A helix-borne proline in 6,7-dimethyl-8-ribityllumazine synthase, an enzyme of riboflavin biosynthesis, is the landmark of the site studied here. The binder is an antibody Fv with a heavy chain (HC) and a light chain (LC). All structures and binding effects described here are inferred by computation rather than observed in experiments.

Target: MRFAIVRSRFNAPITQALLDGARRGFADAKIESDLVDDYEVPGAFELPVAALWLAQTKKYNAIVCLGCVVRGQTPHFEYVAREAARGIADVALRTGTPVMFGVLTTDTLEQAQARADAAGASASSHAEAQTRSNKGYEAAQSAVDMALLRRKFDI

Starting design: VH: QVQLVQSGAEVVKPGASVKVSCKASGYTFTSDFIHWVRQAPGQGLEWIGSIIPYWNYKNYAQKFQGRATLTVDTSISTAYMELSRLRSDDTAVYYCTRLKWSEQYVLDVWGKGTTVTVSS VL: DIVMTQTPLSLSVTPGQPASISCKSSQSLFHFYGPDQLSWYLQKPGQSPQSLIYKVSNRFSGVPDRFSGSGSGTDFTLKISRVEAEDVGVYYCGQVDETTLTFGSGTKVEIK

Folding the sequences together gives this model.
Amino acid sequence: MRFAIVRSRFNAPITQALLDGARRGFADAKIESDLVDDYEVPGAFELPVAALWLAQTKKYNAIVCLGCVVRGQTPHFEYVAREAARGIADVALRTGTPVMFGVLTTDTLEQAQARADAAGASASSHAEAQTRSNKGYEAAQSAVDMALLRRKFDI
Amino acid sequence: QVQLVQSGAEVVKPGASVKVSCKASGYTFTSDFIHWVRQAPGQGLEWIGSIIPYWNYKNYAQKFQGRATLTVDTSISTAYMELSRLRSDDTAVYYCTRLKWSEQYVLDVWGKGTTVTVSS
Amino acid sequence: DIVMTQTPLSLSVTPGQPASISCKSSQSLFHFYGPDQLSWYLQKPGQSPQSLIYKVSNRFSGVPDRFSGSGSGTDFTLKISRVEAEDVGVYYCGQVDETTLTFGSGTKVEIK
């Protein structure tokens, strides 16, 4: 099975942590690293169109979109958050390719840090498994689950 | 009060390396960027790179890629800049400075600078 | 990489008179996802740089209101409405984004 990750550039320290988490999530699901392709867009508003392009290639069993939008960083927060969520869902429905929503939309950077926890990107220790989350890790595991589910329908 | 305290002046030979330290106090060291900037004698400000300790996220100016190494030791709230394969034109005052990530995109606290002299 | 070009390189001003410094970037600094990223710094003789203006036009805490910033796109200006003796030094514009930082070449301001 082959997967794509589309990562927004804006808030790069956080979105890099989400990417690292997603790569760990695919590795823990036994997906070889060369079967996961990475792509970059300027921000979360561009995630839907990039996901659409990737789905249209028919190369990918699922797509993971990663981004971070924090209230107060831009007057466009409401637009970006809403259009990222709606657009990603719409791409999945229109193309039949699973597209995972790994986009943080938070009121503060601290909240985004908690959901992109660098220590929590690894599930290899008991403490990390108990207390931390990485939305990129979760999205990658969900991408594998959705790809396997779709395969059951032979479509 | 936020402070960045830098290590003392260094005199080094061409081809060697130098490691400058920057000890932070008065804020949460891990949550903001530390930028490194140098100023050659009589010259302007030149960016070297940045690091944010919590994420261990680093960026380097293209000119310094492969020569500069930014690291942190969070147990002592200290950032380090190492510059290798030194030349005479690396003689400069090296500053560390903080960028608050959340809402100000400005370097608001500066170290006093560390003079590095590259001399045979 | 973004190049920041400042003019003039040097400026002699009679006390109480206005001064204006131009900063031009090689590409637009407009950023849809974040704040506009043009800042101004002052380095007084023998000191570390200090912040004056962030996000094009916002004065940093403690900066007198005789300092003002303006501009958009590629063209930015720092104005000092009435230059005082304490304003001497080298002024730098800087572009900051979440990953990179670029400075202009500097403008030395002196009192005649």

Numbering runs sequentially along each chain rather than following an antibody scheme. Binder residues are marked HC or LC, and unmarked residues belong to the target. At the start, HC F33, I52, W55, Y57 and W101 surround that proline, target P13, while the light chain reaches toward F10, F45, E46 and V80.

## Candidate 1: HC 57 and LC 34

The edits are HC Y57->I in CDR-H2 and LC G34->K in CDR-L1. The tyrosine rests against A12, P13 and Q16, and the glycine grazes F10, Q73 and T74. Against the starting design, predicted binding gives a large advantage to the start, which is retained.

The candidate has no reliably modelled pose. Losing the ring or crowding the loop with lysine could each be responsible.

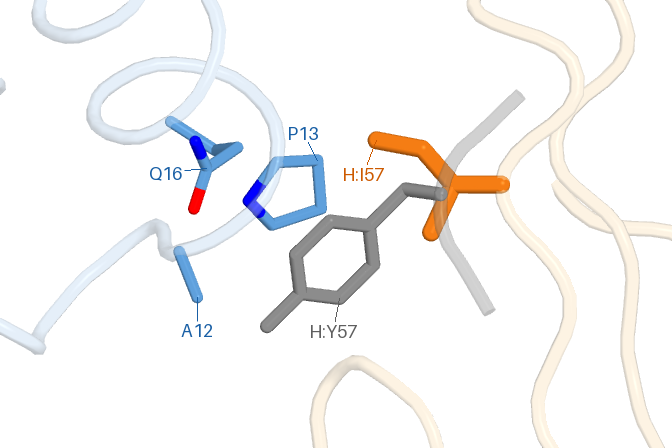
HC Y57->I near target A12, P13 and Q16, with the old side chain gray, the new one orange and target residues blue. Only one of the repeated predictions is pictured each time, with dashes for its possible hydrogen bonds; the discussion ignores those that don't recur across predictions.

## Candidate 2: LC 35

LC P35->T replaces a CDR-L1 proline that only brushes Q73. On this target it is a probable wash, and the proline stays.

Threonine lies against F10 without a predicted benefit, suggesting some latitude at this position.

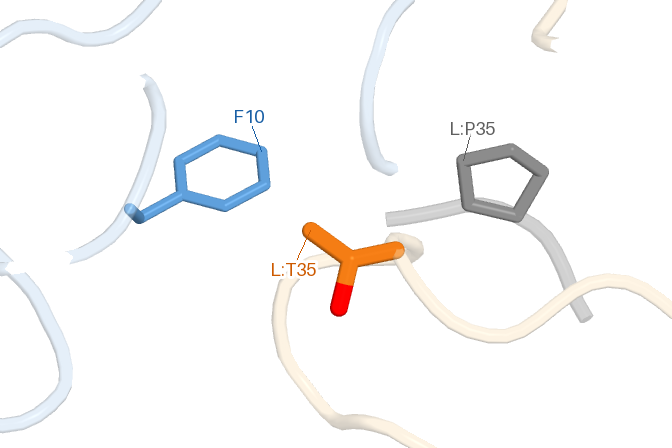
LC P35->T beside target F10, with the old binder overlaid on the new pose.

## Candidate 3: HC 101 and LC 32

HC W101->T in CDR-H3 accompanies LC F32->H in CDR-L1. The tryptophan covers N11, P13, I14 and L109. The phenylalanine contacts H76 and V80, and its backbone hydrogen-bonds to T74. The pair is predicted to be a large regression from the best design so far and is dropped.

No dependable pose emerges. Both edits trade hydrophobic surface for smaller, more polar groups, a plausible cause, but their effects cannot be separated.

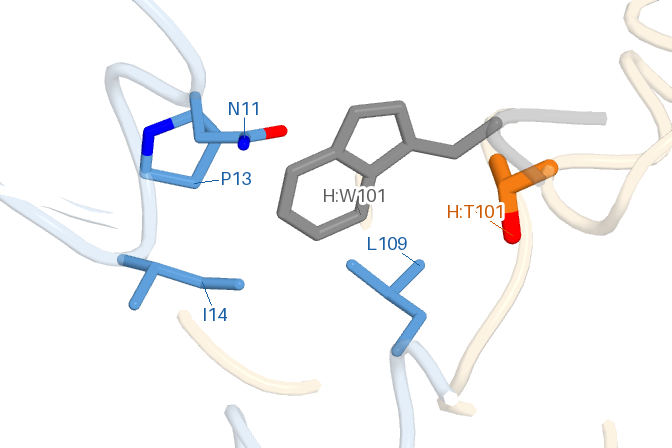
HC W101->T near target N11, P13, I14 and L109.

## Candidate 4: LC 34 and LC 99

LC G34->A adds a methyl where glycine skims F10, Q73 and T74. LC T99->I alters a CDR-L3 residue with no persistent target contact. If both are introduced, the expected verdict for binding is no change, so neither is kept.

Alanine meets F10, while isoleucine stays clear of the target. The backbone hydrogen bond to T74 passes from LC F32 to LC Y33, which also bonds to the A44 backbone, and LC P35 reaches P75. The loop appears to rearrange without net gain.

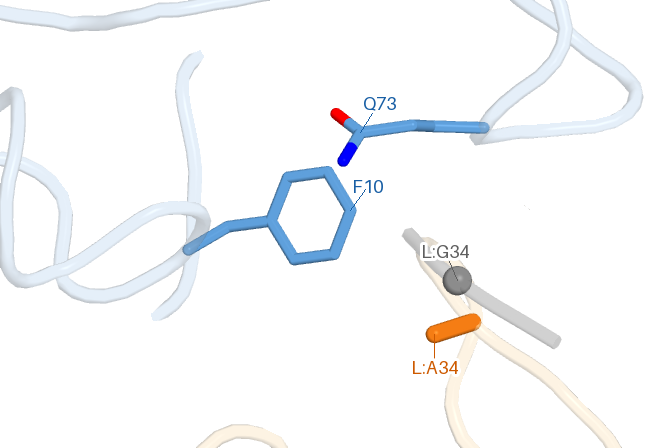
LC G34->A near target F10 and Q73.

## Candidate 5: LC 32

LC F32->K alone replaces the ring lying against H76 and V80. Compared with the best design so far, modelled binding is far poorer, and phenylalanine is retained.

The complex cannot be placed with confidence. A flexible, charged side chain probably suits this partly hydrophobic patch much less than a nonpolar ring does.

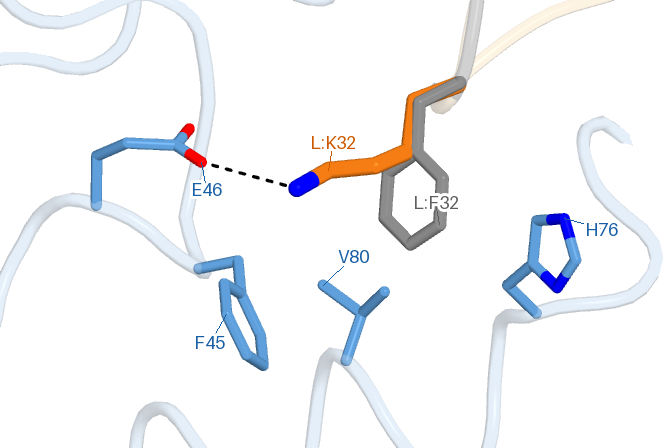
LC F32->K near target F45, E46, H76 and V80.

## Candidate 6: HC 54

HC Y54->R changes a CDR-H2 tyrosine in glancing contact with Q113, D117 and A118. The edit is a probable improvement on this target, and the candidate becomes the best design so far.

Arginine lies along Q113 and forms a salt bridge with D117. New hydrogen bonds join the HC S31 backbone to Q113, HC W55 to the A116 backbone, and HC Y105 to Q73. A long, positive side chain likely helps by both reaching the acid and seating the loop.

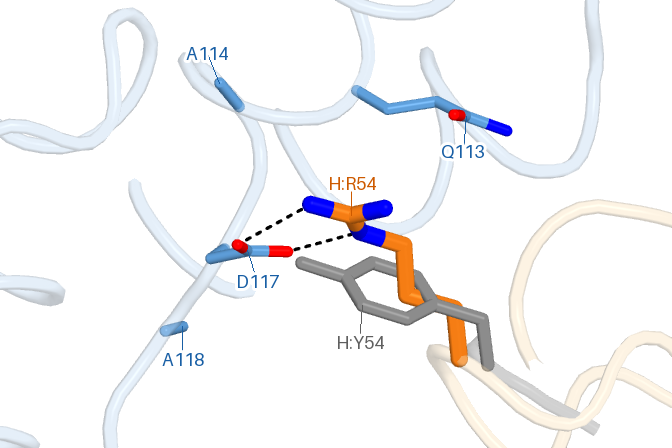
HC Y54->R near target Q113, A114, D117 and A118.

## Candidate 7: HC 54

HC R54->K substitutes another positive residue for the arginine that engages Q113 and D117. The prediction is a large regression from the best design so far, and arginine stays.

Lysine keeps the salt bridge but loses the packing against Q113. The HC W55 hydrogen bond to A116 also disappears, while LC E98 gains contact with F10. Charge alone seems insufficient, and arginine's flat guanidinium group may supply a fit that lysine cannot.

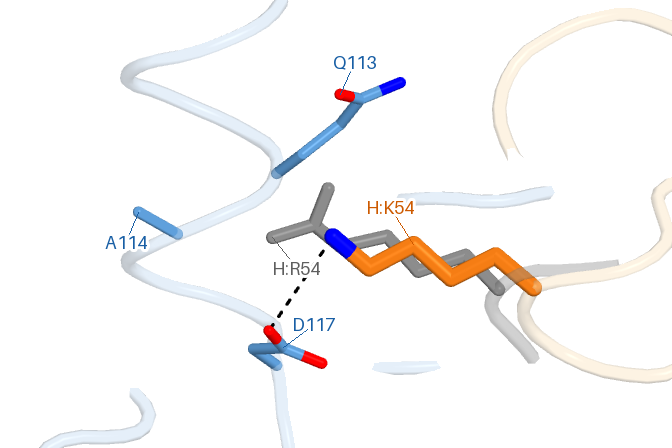
HC R54->K near target Q113, A114 and D117.

## Candidate 8: HC 31 and HC 54

HC S31->R changes the CDR-H1 residue whose backbone bonds to Q113, and HC R54->Y restores tyrosine at the position facing Q113 and D117. With both introduced, the computed verdict for binding is impairment, and the pair is discarded.

HC R31 only grazes Q113, and HC Y54 skims D117 and A118. HC S102 gains contact with L109, but LC E98 loses its hold on N11 and A12. The relocated arginine makes no salt bridge, and undoing the earlier gain at HC 54 may account for the decline.

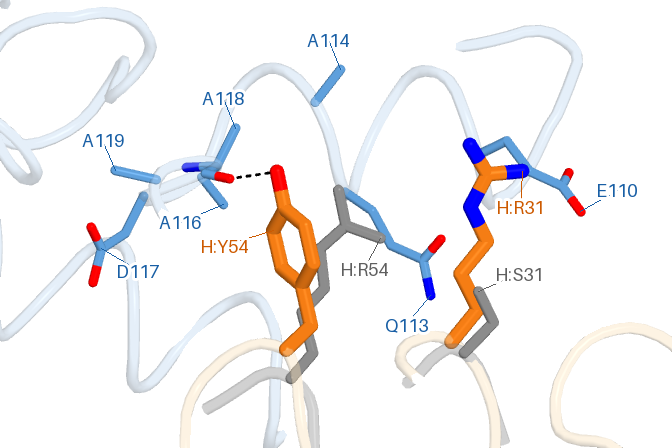
HC R54->Y and HC S31->R near target E110, Q113 and D117.

## Candidate 9: HC 31 and HC 102

HC S31->I again replaces the serine bonded to Q113, and HC S102->G removes a CDR-H3 side chain that brushes L109. Predicted binding gives a large advantage to the best design so far, so both serines stay.

Isoleucine presses against Q113 without the backbone hydrogen bond, and glycine skims Q73 and L109. HC R54 loses its packing on Q113, as does HC Y57 on A12. Isoleucine may displace the arginine, or glycine may loosen CDR-H3.

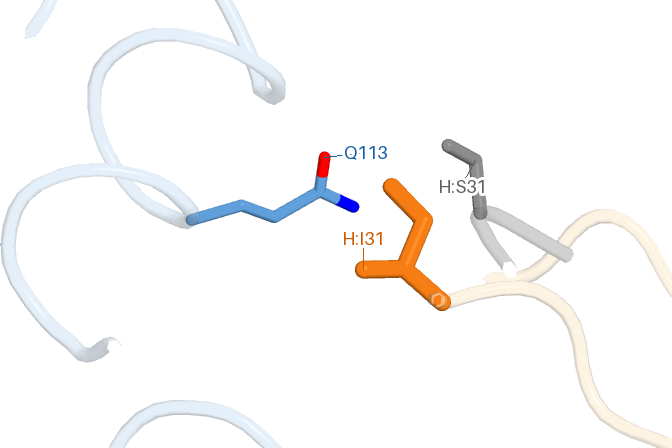
HC S31->I beside target Q113.

## Candidate 10: HC 52

HC I52->F enlarges a CDR-H2 residue resting on P13. This is a probable wash against the target, and isoleucine is kept.

The ring leaves P13 and only brushes Q113. The hydrogen bonds from HC S31 and HC W55 are lost, along with LC E98's packing on N11. The contacts do not explain why these losses carry no predicted cost.

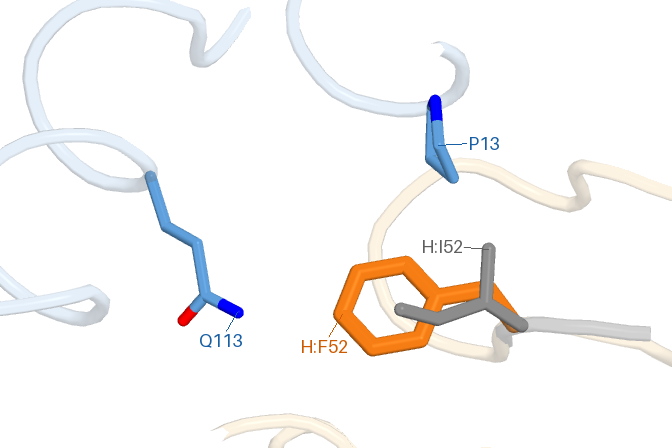
HC I52->F near target P13 and Q113.

## Candidate 11: HC 105

HC Y105->N shortens a CDR-H3 residue that hydrogen-bonds to Q73. Computed binding shows essentially no change from the best design so far, and tyrosine stays.

Asparagine makes no lasting target contact. LC H31 loses F10 and LC E98 loses N11, suggesting that these contacts and the Q73 bond contribute little.

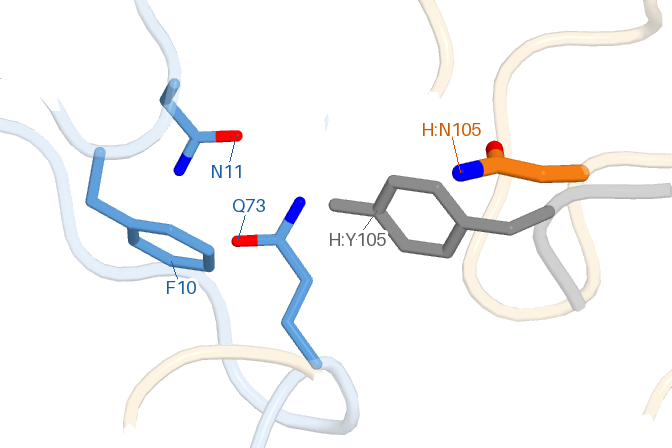
HC Y105->N near target F10, N11 and Q73.

## Candidate 12: HC 31 and LC 32

HC S31->G removes the side chain beside Q113, and LC F32->Y adds a hydroxyl to the ring against H76 and V80. If both are introduced, the predicted verdict is impaired binding, so neither is adopted.

Glycine preserves the backbone bond to Q113. Tyrosine merely grazes T74 and H76, losing V80 and the backbone bond to T74. This points toward a poorly accommodated hydroxyl, although the edit is not tested alone.

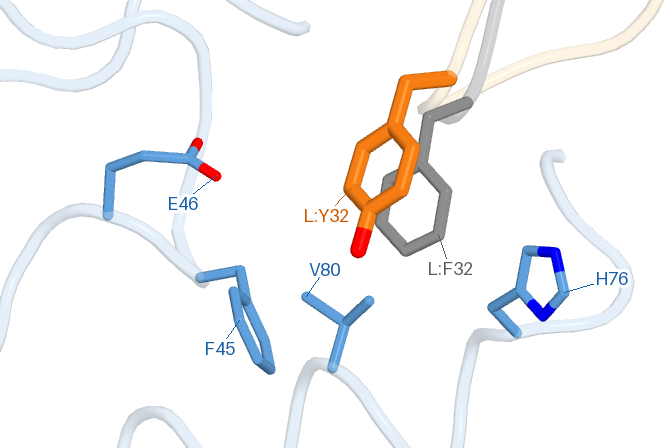
LC F32->Y near target F45, E46, H76 and V80.

## Candidate 13: LC 33

LC Y33->S truncates a CDR-L1 tyrosine that contacts F10, G43, F45, E46 and V80 and hydrogen-bonds to E46 and the F45 backbone. In modelled binding, the best design so far holds a large advantage and is retained.

Serine reaches only V80, and LC F32 loses its bond to T74. The pocket appears to need a ring that fills it and carries a hydroxyl to its polar groups.

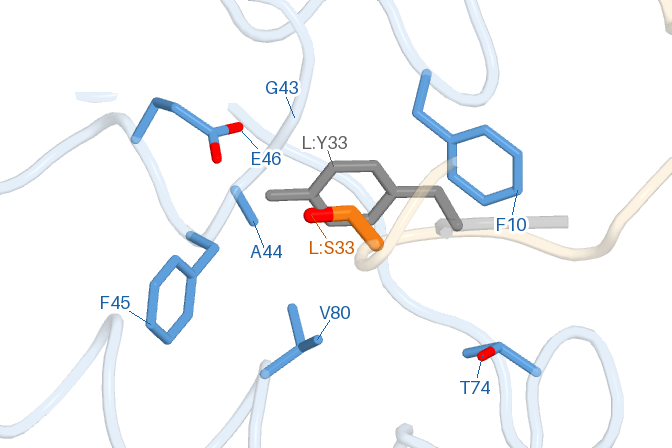
LC Y33->S near target F10, G43, F45, E46 and V80.

## Candidate 14: HC 55 and HC 104

HC W55->F shrinks the CDR-H2 ring that covers P13, I14, A17 and Q113 and bonds to the A116 backbone. HC Q104->M changes a CDR-H3 residue with no consistent contact. Together they are a probable improvement, and both pass into the best design so far.

Phenylalanine covers the same surface and packs against A116 instead of bonding to it. Methionine reaches Q73, and HC R54 adds a salt bridge with E110. A smaller ring may let the loop settle more closely, but neither edit can be credited alone.

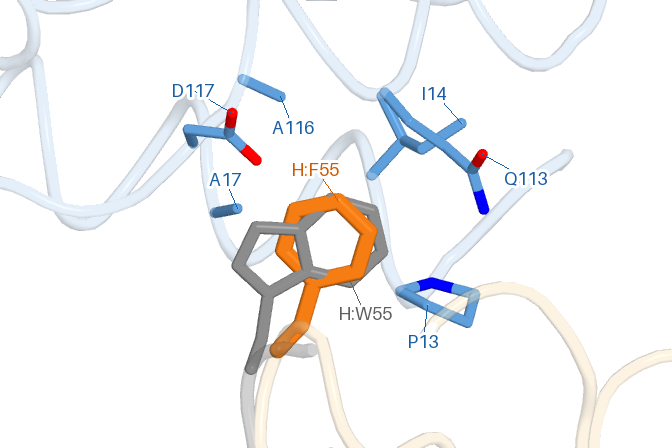
HC W55->F near target P13, I14, A17, Q113 and A116.

## Candidate 15: HC 31 and HC 52

HC S31->N replaces the serine whose backbone bonds to Q113, and HC I52->F replaces the isoleucine on P13. The pair is predicted to be an improvement on the best design so far and is kept.

Asparagine lightly touches E110 and Q113, and phenylalanine now spans P13 and Q113, while HC W101 loses contact with Q113. HC I52->F was neutral in candidate 10, so the gain may come from asparagine, from room left by the smaller HC F55, or from the combination.

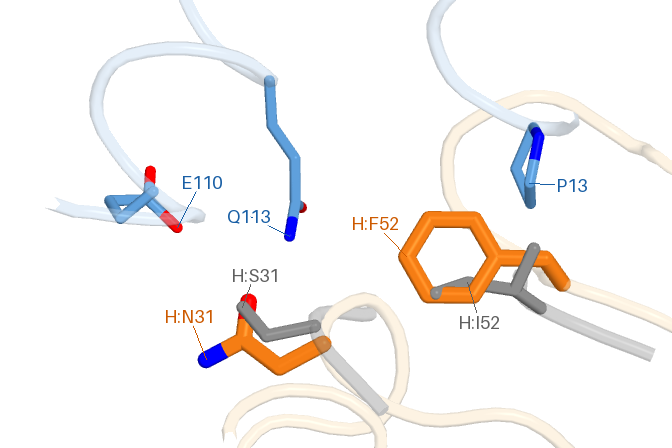
HC I52->F and HC S31->N near target P13, E110 and Q113.

## The resulting design

Candidate 15 is the best overall, carrying HC S31->N, I52->F, Y54->R, W55->F and Q104->M with an unchanged light chain. It is predicted to bind far better than the start, with a confidently modelled interface.

Final design: VH: QVQLVQSGAEVVKPGASVKVSCKASGYTFTNDFIHWVRQAPGQGLEWIGSIFPRFNYKNYAQKFQGRATLTVDTSISTAYMELSRLRSDDTAVYYCTRLKWSEMYVLDVWGKGTTVTVSS VL: DIVMTQTPLSLSVTPGQPASISCKSSQSLFHFYGPDQLSWYLQKPGQSPQSLIYKVSNRFSGVPDRFSGSGSGTDFTLKISRVEAEDVGVYYCGQVDETTLTFGSGTKVEIK

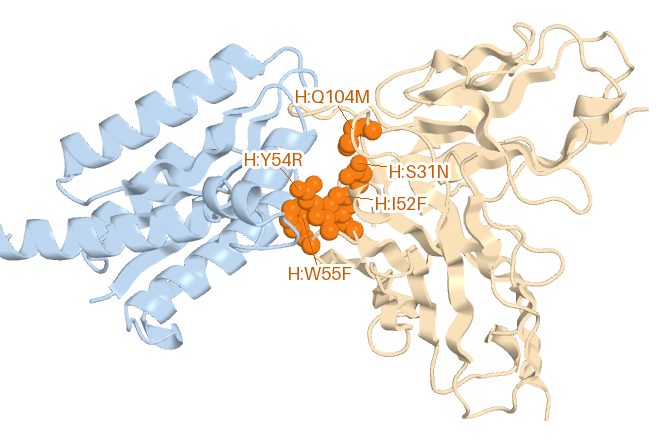
The whole final complex, with the target pale blue, the binder pale orange and side chains that differ from the start as orange spheres.

## What the target favors

The predictions favor an aromatic cluster around target P13, formed by HC F33, F52, F55, Y57 and W101, although their individual contributions are not resolved. At HC 54 they favor arginine, which packs against and hydrogen-bonds to Q113 while pairing with E110 and D117. On the light chain, they favor tyrosine at LC 33 in the pocket by F45 and E46, and phenylalanine at LC 32 against H76 and V80.

The clearest edits to avoid are lysine at HC 54 or LC 32 and serine at LC 33. Polar rings at LC 32, smaller residues at HC 57 or HC 101, lysine at LC 34 and glycine at HC 102 are also suspect, as is arginine or isoleucine at HC 31, but each is tested only in a pair. LC 35, LC 99 and HC 105 tolerate the substitutions tried, with no predicted gain.